# Mutating a nanobody against an Alkalimonas acetyltransferase

The target is a putative acetyltransferase from Alkalimonas, or possibly one domain of it.

Target sequence: MIRKATQDDFAELSELWLRASCQAHPFIAEDFWQQQQMAMQHNYLPLARNYVYQAAPASPIAGFASVVQHKLAALFVAPEQQGQGIGWTLLTHVTQLQPLLELDVFEQNLDALRFYYRFGCRLKERGLHPETQAWQLTLVYP

Starting nanobody, numbered sequentially along the chain: QVQLQESGGGLVQPGGSLRLSCAASGTTPLGIYVGWYRQAPGKERELVASIGFFGGTRYAESVEGRFTISRDNVKNTLYLQMNSLKPEDTAMYYCRDETYDSWGQGTQVTVSS

Co-folded model of the target and the binder:
């Protein structure tokens, strides 16, 4: 159910990323995410190692994780597929391949914080995100 | 592979300001995670600030509130605005692209009366 993304997936991944980011971050204006969608598809995803969760080959992609060296750059689950353990499955897969991870998460994204803390991540530091004026936490695993 | 060139270092009095720039050259844009490091004589190289593609930032405690990292994805340039400079900020400052594990050659910042 987990496979590496190909270039043909990137449009679908960028749409999933936009929907999930807007849902998870009501404290940030949606146009911040909307303005970044083309950069996500064309610049960000090609530079990362991307793993997708897909129930079957013809099914929509339900979630993905992006890794750049030791950093979990993205972990998103489609809003309609959340609560089914997909995020946990993806993160477990990534940690088997990359045993030391670092990630950033917005402090106000309480669901993501609870998820990462439950998984075993711990706080490293806190910083202000200048473009959104929202606080971010840097977490590490393990 | 990305090639990085720093500029903007120099000699400045305590309390002064400098703005460092790091330009990516070649056909490859700046990567997803980029940052500034510094190394004073006899010290280990340390992280000063880092920034993600969408603007998430991280600062060393010693510079928080005084330094501001930013990036321009159109110009493929990374910046460090350094305000309220102190003698302990004296160091060689390096641009790093963590995505490619690439380093610039460095620019010297000297804060002295």
């Amino acid at each position: 159910m987990i496979r590496k993304a190909t270039q043909d997936d990137f449009a679908e991944l960028s749409e999933l990323w936009l929907r999930a980011s807007c849902q998870a971050h009501p404290f940030i204006a949606e146009d911040f995410w909307q303005q970044q969608q083309m950069a996500m598809q064309h610049n960000y995803l090609p530079l990362a190692r991307n793993y997708v969760y897909q129930a079957a080959p013809a099914s929509p992609i339900a979630g993905f994780a992006s890794v750049v060296q030791h950093k979990l750059a993205a972990l998103f689950v489609a809003p309609e597929q959340q609560g089914q353990g997909i995020g946990w499955t993806l993160l477990t897969h990534v940690t088997q391949l990359q045993p030391l991870l670092e990630l950033d998460v917005f402090e106000q994204n309480l669901d993501a914080l609870r998820f990462y803390y439950r998984f075993g991540c711990r706080l490293k530091e806190r910083g202000l995100h200048p473009e959104t004026q929202a606080w971010q936490l840097t977490l590490v695993y393990p | 592979q990305v090639q990085l060139q720093e500029s903007g270092g120099g000699l400045v009095q305590p309390g002064g300001s400098l703005r460092l720039s790091c330009a990516a050259s070649g056909t490859t844009p700046l990567g997803i995670y980029v940052g500034w490091y510094r190394q004073a004589p006899g010290k280990e190289r340390e992280l000063v600030a880092s920034i993600g593609f969408f603007g998430g930032t991280r600062y060393a405690e010693s510079v928080e509130g005084r330094f501001t990292i930013s990036r321009d994805n159109v110009k493929n340039t990374l910046y460090l605005q350094m305000n309220s400079l102190k003698p302990e900020d004296t160091a060689m400052y390096y641009c790093r692209d963590e995505t490619y594990d690439s380093w610039g050659q460095g620019t010297q910042v000297t804060v002295s009366s």

All structures and binding effects here are computed predictions, not laboratory measurements.

## Variant 1: G31->L

Binder G31, in CDR1, only grazes the target's helical L47. What happens if it gains a hydrophobic side chain through G31->L?

Result: Predicted binding is weaker, so the starting design remains the reference. No reliable pose emerges, but the loop may need glycine's small size or backbone freedom.

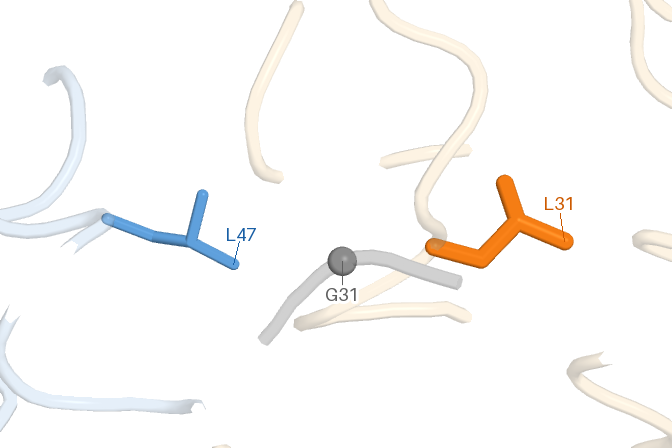
G31->L is shown with target L47, with the old side chain gray, the new one orange and target residues blue. The close-ups each come from a single predicted structure, whose polar contacts are dashed; the text counts only contacts that most of the models share.

## Variant 2: Y100->R

In CDR3, Y100 also brushes target L47. How does Y100->R, exchanging a ring for a flexible, charged chain, fare?

Result: Predicted affinity rises, and this variant becomes the reference. R100 rests more fully against L47, perhaps using its aliphatic stem while the charged tip stays in water.

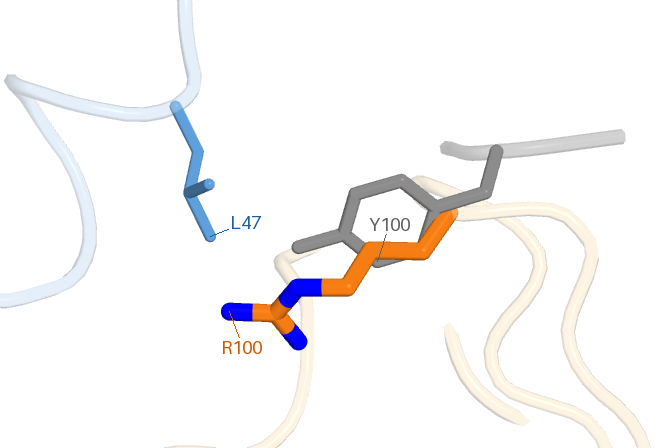
Y100->R is shown with target L47.

## Variant 3: Y33->A and F54->Y

CDR1's Y33 lies against target strand residues V68, K71 and A73, while CDR2's F54 meets helical W17, M40 and Y44. What follows from combining Y33->A with F54->Y?

Result: The pair is predicted to be strongly deleterious and is dropped. The binder cannot be placed with confidence. Alanine removes a broad contact surface and tyrosine brings a hydroxyl to a hydrophobic patch, so either could be responsible.

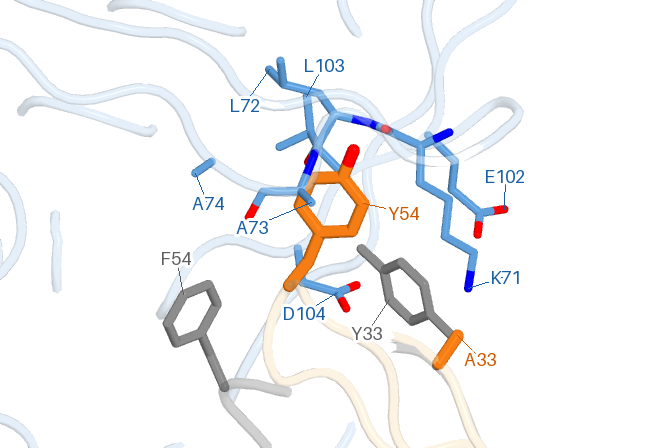
Y33->A and F54->Y, laid onto the earlier design's pose, appear with target residues including K71, A73 and D104.

## Variant 4: G31->H and F53->Y

G31 skims target L47, and CDR2's F53 sits against the target's helical A39, M40 and Y44. What do the polar rings of G31->H and F53->Y do here?

Result: There is a large predicted loss, and the reference stands. With no trustworthy pose, the cause is uncertain: histidine may crowd the loop, as leucine may have done, or the hydroxyl may suit F53's surroundings poorly.

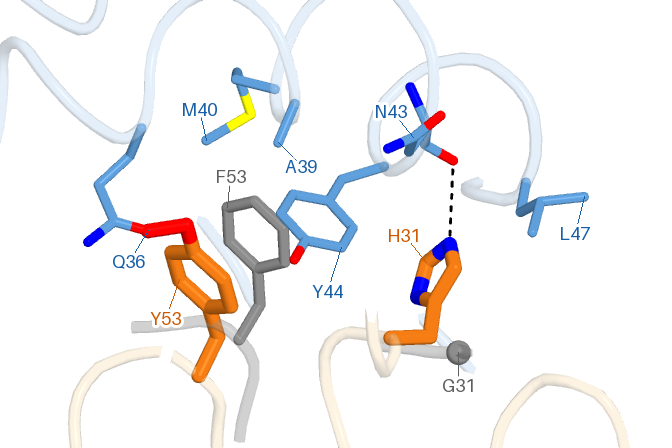
G31->H and F53->Y appear with target A39, M40, Y44 and L47.

## Variant 5: F54->Y and R58->G

F54 contacts target W17, M40 and Y44. R58, also in CDR2, forms salt bridges with target E102 and E125, but lies near the positive K71 and K124. How do F54->Y and R58->G change the balance?

Result: Predicted affinity falls sharply, no dependable pose is found, and neither mutation is kept. Glycine gives up the salt bridges along with any repulsion. F54->Y has now featured in two large losses, which is suggestive, though it had a partner each time.

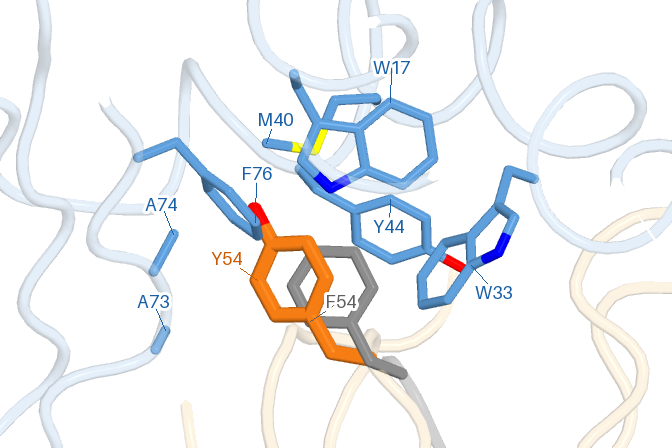
F54->Y is shown with target residues including W17, M40 and Y44.

## Variant 6: I32->L

CDR1's I32 nestles among target Y44, L47 and V68. What does I32->L, which merely moves a branch, do?

Result: The mutation is computed to be unfavorable and is discarded. The pose is uncertain, but since hydrophobicity hardly changes, isoleucine's shape probably matters, either to the fit or to the loop's conformation.

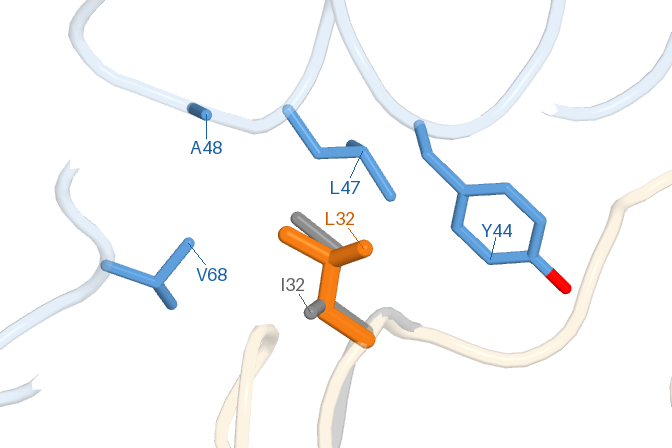
I32->L is shown with target Y44, L47, A48 and V68.

## Variant 7: L30->I and F53->R

L30 in CDR1 has a glancing contact with target L47, and F53 covers target A39, M40 and Y44. What comes of L30->I together with F53->R?

Result: Predicted binding is much weaker, leaving the reference unchanged. No convincing complex is modelled. Putting a charge on a largely nonpolar surface seems the likelier cause, although L30->I cannot be excluded.

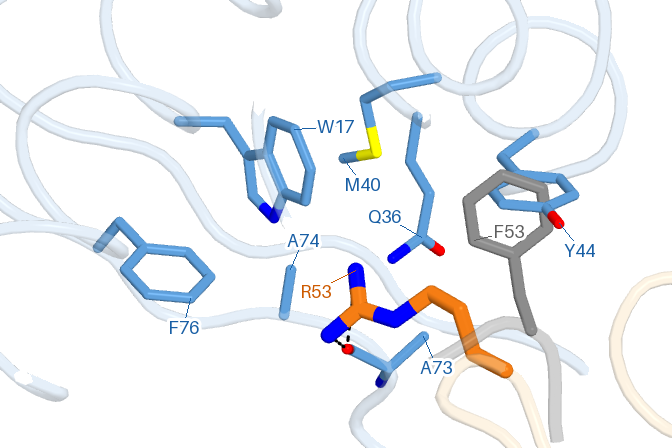
F53->R appears with target residues including W17, M40 and Y44.

## Variant 8: I32->D and G56->D

I32 touches target Y44, L47 and V68, while the backbone of CDR2's G56 hydrogen-bonds to target Q136. How does the interface respond to I32->D and G56->D?

Result: The pair is computed to be highly unfavorable and is set aside, with no reliable pose. Burying a carboxylate among I32's hydrophobic neighbors would probably be costly, and D56 might be repelled by the target's acidic residues.

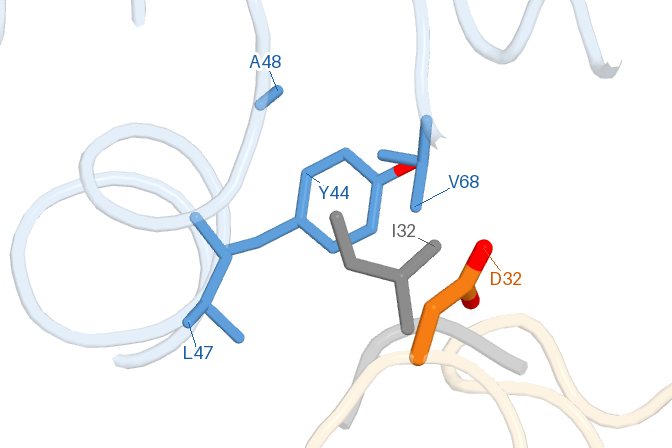
I32->D is shown with target Y44, L47, A48 and V68.

## Variant 9: G55->N and R100->Y

G55 in CDR2 makes a backbone hydrogen bond to target H129, and R100 leans on target L47. What is the effect of G55->N with the reversion R100->Y?

Result: This is a predicted loss, so G55 and R100 stay. The binder's placement is doubtful. Asparagine may disturb the CDR2 turn, but the reversion also undoes an earlier gain, so neither can be singled out.

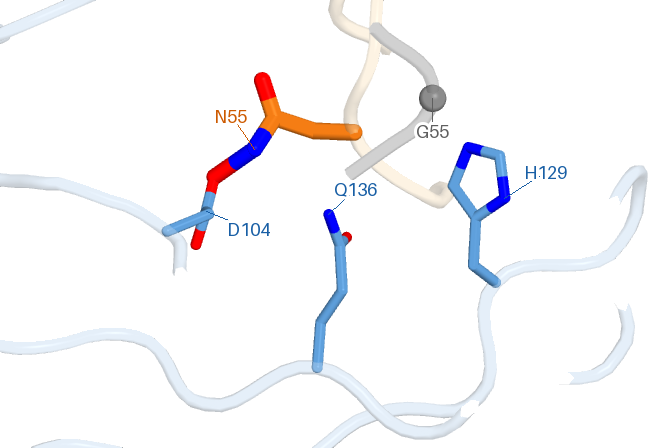
G55->N appears with target D104, H129 and Q136.

## Variant 10: G52->R and G56->T

G52 in CDR2 has no consistent contact with the target, and G56 bonds to target Q136 through its backbone. What happens when both acquire side chains, through G52->R and G56->T?

Result: The pair is predicted to be beneficial and enters the reference. R52 forms a salt bridge with target D104, despite the nearby positive K71. T56 hydrogen-bonds to target Q136 and also meets G127 and H129.

The pose shifts: binder T57 gains a backbone-to-backbone hydrogen bond with target L128, R58 settles against target R126 and G127, and binder P29 leaves target N43. Charge pairing and a closer fit along this strand plausibly help, but the two mutations' shares are unknown.

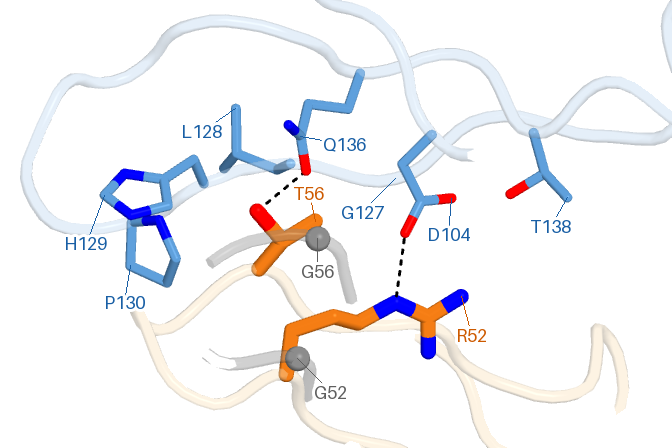
G52->R and G56->T appear with target residues including D104, G127, H129 and Q136.

## Variant 11: R100->Y

In the new reference, R100 only just reaches target L47. How does R100->Y fare alone in this setting?

Result: Predicted binding is stronger, and Y100 is carried forward, its ring lying against L47. The opposite mutation was favorable earlier, and each time the preferred residue makes fuller contact with L47. The shifted pose may have changed which side chain reaches it best.

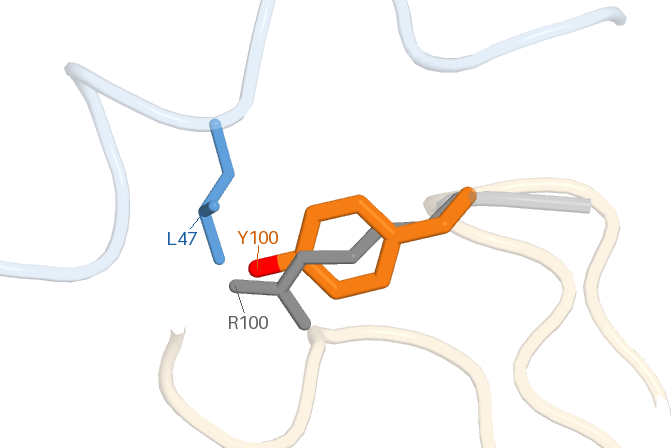
R100->Y is shown with target L47.

## Variant 12: F54->N and D101->A

F54 now contacts target W17, Q36, M40 and Y44, and its backbone hydrogen-bonds to H129. CDR3's D101 grazes target Q69. Where do F54->N and D101->A lead?

Result: Predicted affinity falls steeply, and both are rejected. No credible pose remains. A small amide probably cannot fill the phenyl ring's hydrophobic site, though D101->A may also contribute.

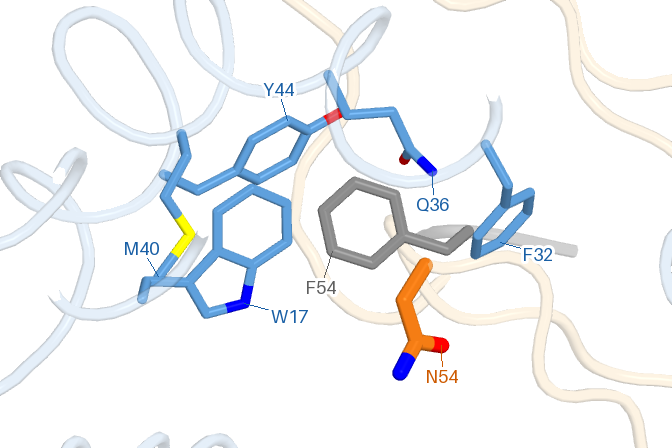
F54->N appears with target W17, F32, Q36, M40 and Y44.

## Variant 13: T56->F

T56 sits against target G127 and Q136, hydrogen-bonding to the latter. What does an aromatic ring do here, through T56->F?

Result: The mutation is predicted to be severely deleterious, so T56 is retained. F56 reaches target F32, W33, F106 and H129, and binder Y59 meets target P130. However, the pose shifts, breaking the backbone hydrogen bonds from binder F54 to target H129 and from T57 to L128, and separating Y100 from L47. Accommodating the ring apparently costs more than its new contacts return.

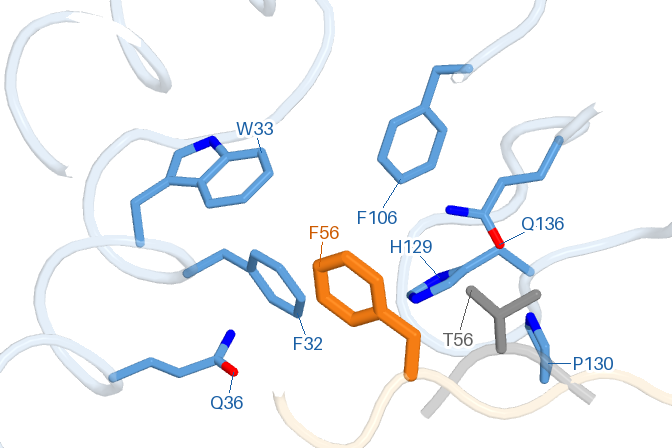
T56->F is shown with target residues including F32, W33, F106 and H129.

## Variant 14: R58->K and T99->D

R58 forms salt bridges with target D104 and E125, hydrogen-bonds to T138 and lies along G127. CDR3's T99 touches target V68. What results from R58->K and T99->D?

Result: A large predicted loss leaves the reference as it is. K58 keeps the E125 salt bridge but loses D104, G127 and T138, suggesting that lysine cannot replace arginine's broad guanidinium group. D99 still meets V68, placing a charge beside a hydrophobic residue. Both could contribute.

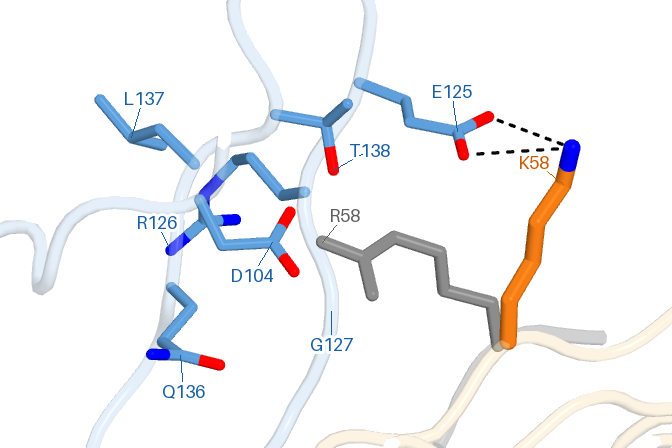
R58->K appears with target residues including D104, E125 and T138.

## Variant 15: T28->V and T56->G

CDR1's T28 has no lasting target contact, while T56 touches target G127 and hydrogen-bonds to Q136. What is the effect of T28->V with the reversion T56->G?

Result: Predicted affinity rises, and the variant becomes the reference. V28 makes no stable contact either, G56 only brushes target H129 and Q136, and R58 loses its salt bridge to target E125. These contacts do not explain the gain, and neither mutation is tested alone.

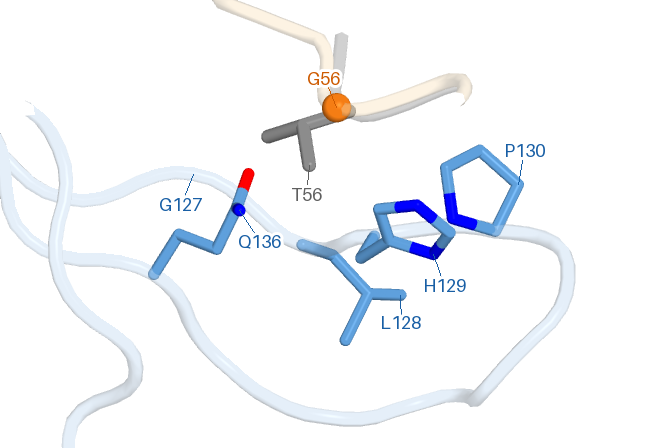
T56->G is shown with target G127, L128, H129, P130 and Q136.

## The final design

Variant 15 is the best overall, with a confidently modelled interface and predicted binding much stronger than at the start. Since positions 56 and 100 have reverted, it differs from the starting nanobody only by T28->V and G52->R.

Final sequence: QVQLQESGGGLVQPGGSLRLSCAASGTVPLGIYVGWYRQAPGKERELVASIRFFGGTRYAESVEGRFTISRDNVKNTLYLQMNSLKPEDTAMYYCRDETYDSWGQGTQVTVSS

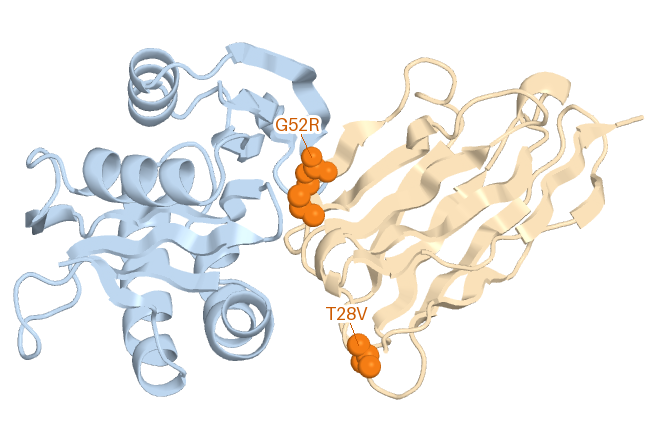
The final complex shows the target in pale blue, the binder in pale orange and the side chains that differ from the start as orange spheres.

## What this target wants from a binder

The predictions favor hydrophobic side chains against the target's helices: binder I32 at Y44 and L47, F53 at A39, N43 and Y44, and F54 at W17, Q36, M40 and Y44. Even leucine is disfavored at 32. Polar or charged replacements at these positions accompany large predicted losses, though always alongside another mutation. Binder Y33 extends the contact surface over target V68, K71 and A73, and T99 lies against L47 and V68. Position 100 favors a side chain that reaches L47, which in the final pose is tyrosine.

On the target's polar face, the predictions favor arginines at binder positions 52 and 58, both pairing with D104, with R58 also hydrogen-bonding to T138. Binder E98 complements target K71 and hydrogen-bonds to H70. The hydrogen bonds from binder F54 to target H129 and from T57 to L128 appear worth preserving.

Finally, the predictions favor glycine at binder position 31 and, less certainly, 55, with glycine or threonine at 56. They argue against bulk at 31 or 56, and against new contacts that pull CDR2 from its hydrogen bonds.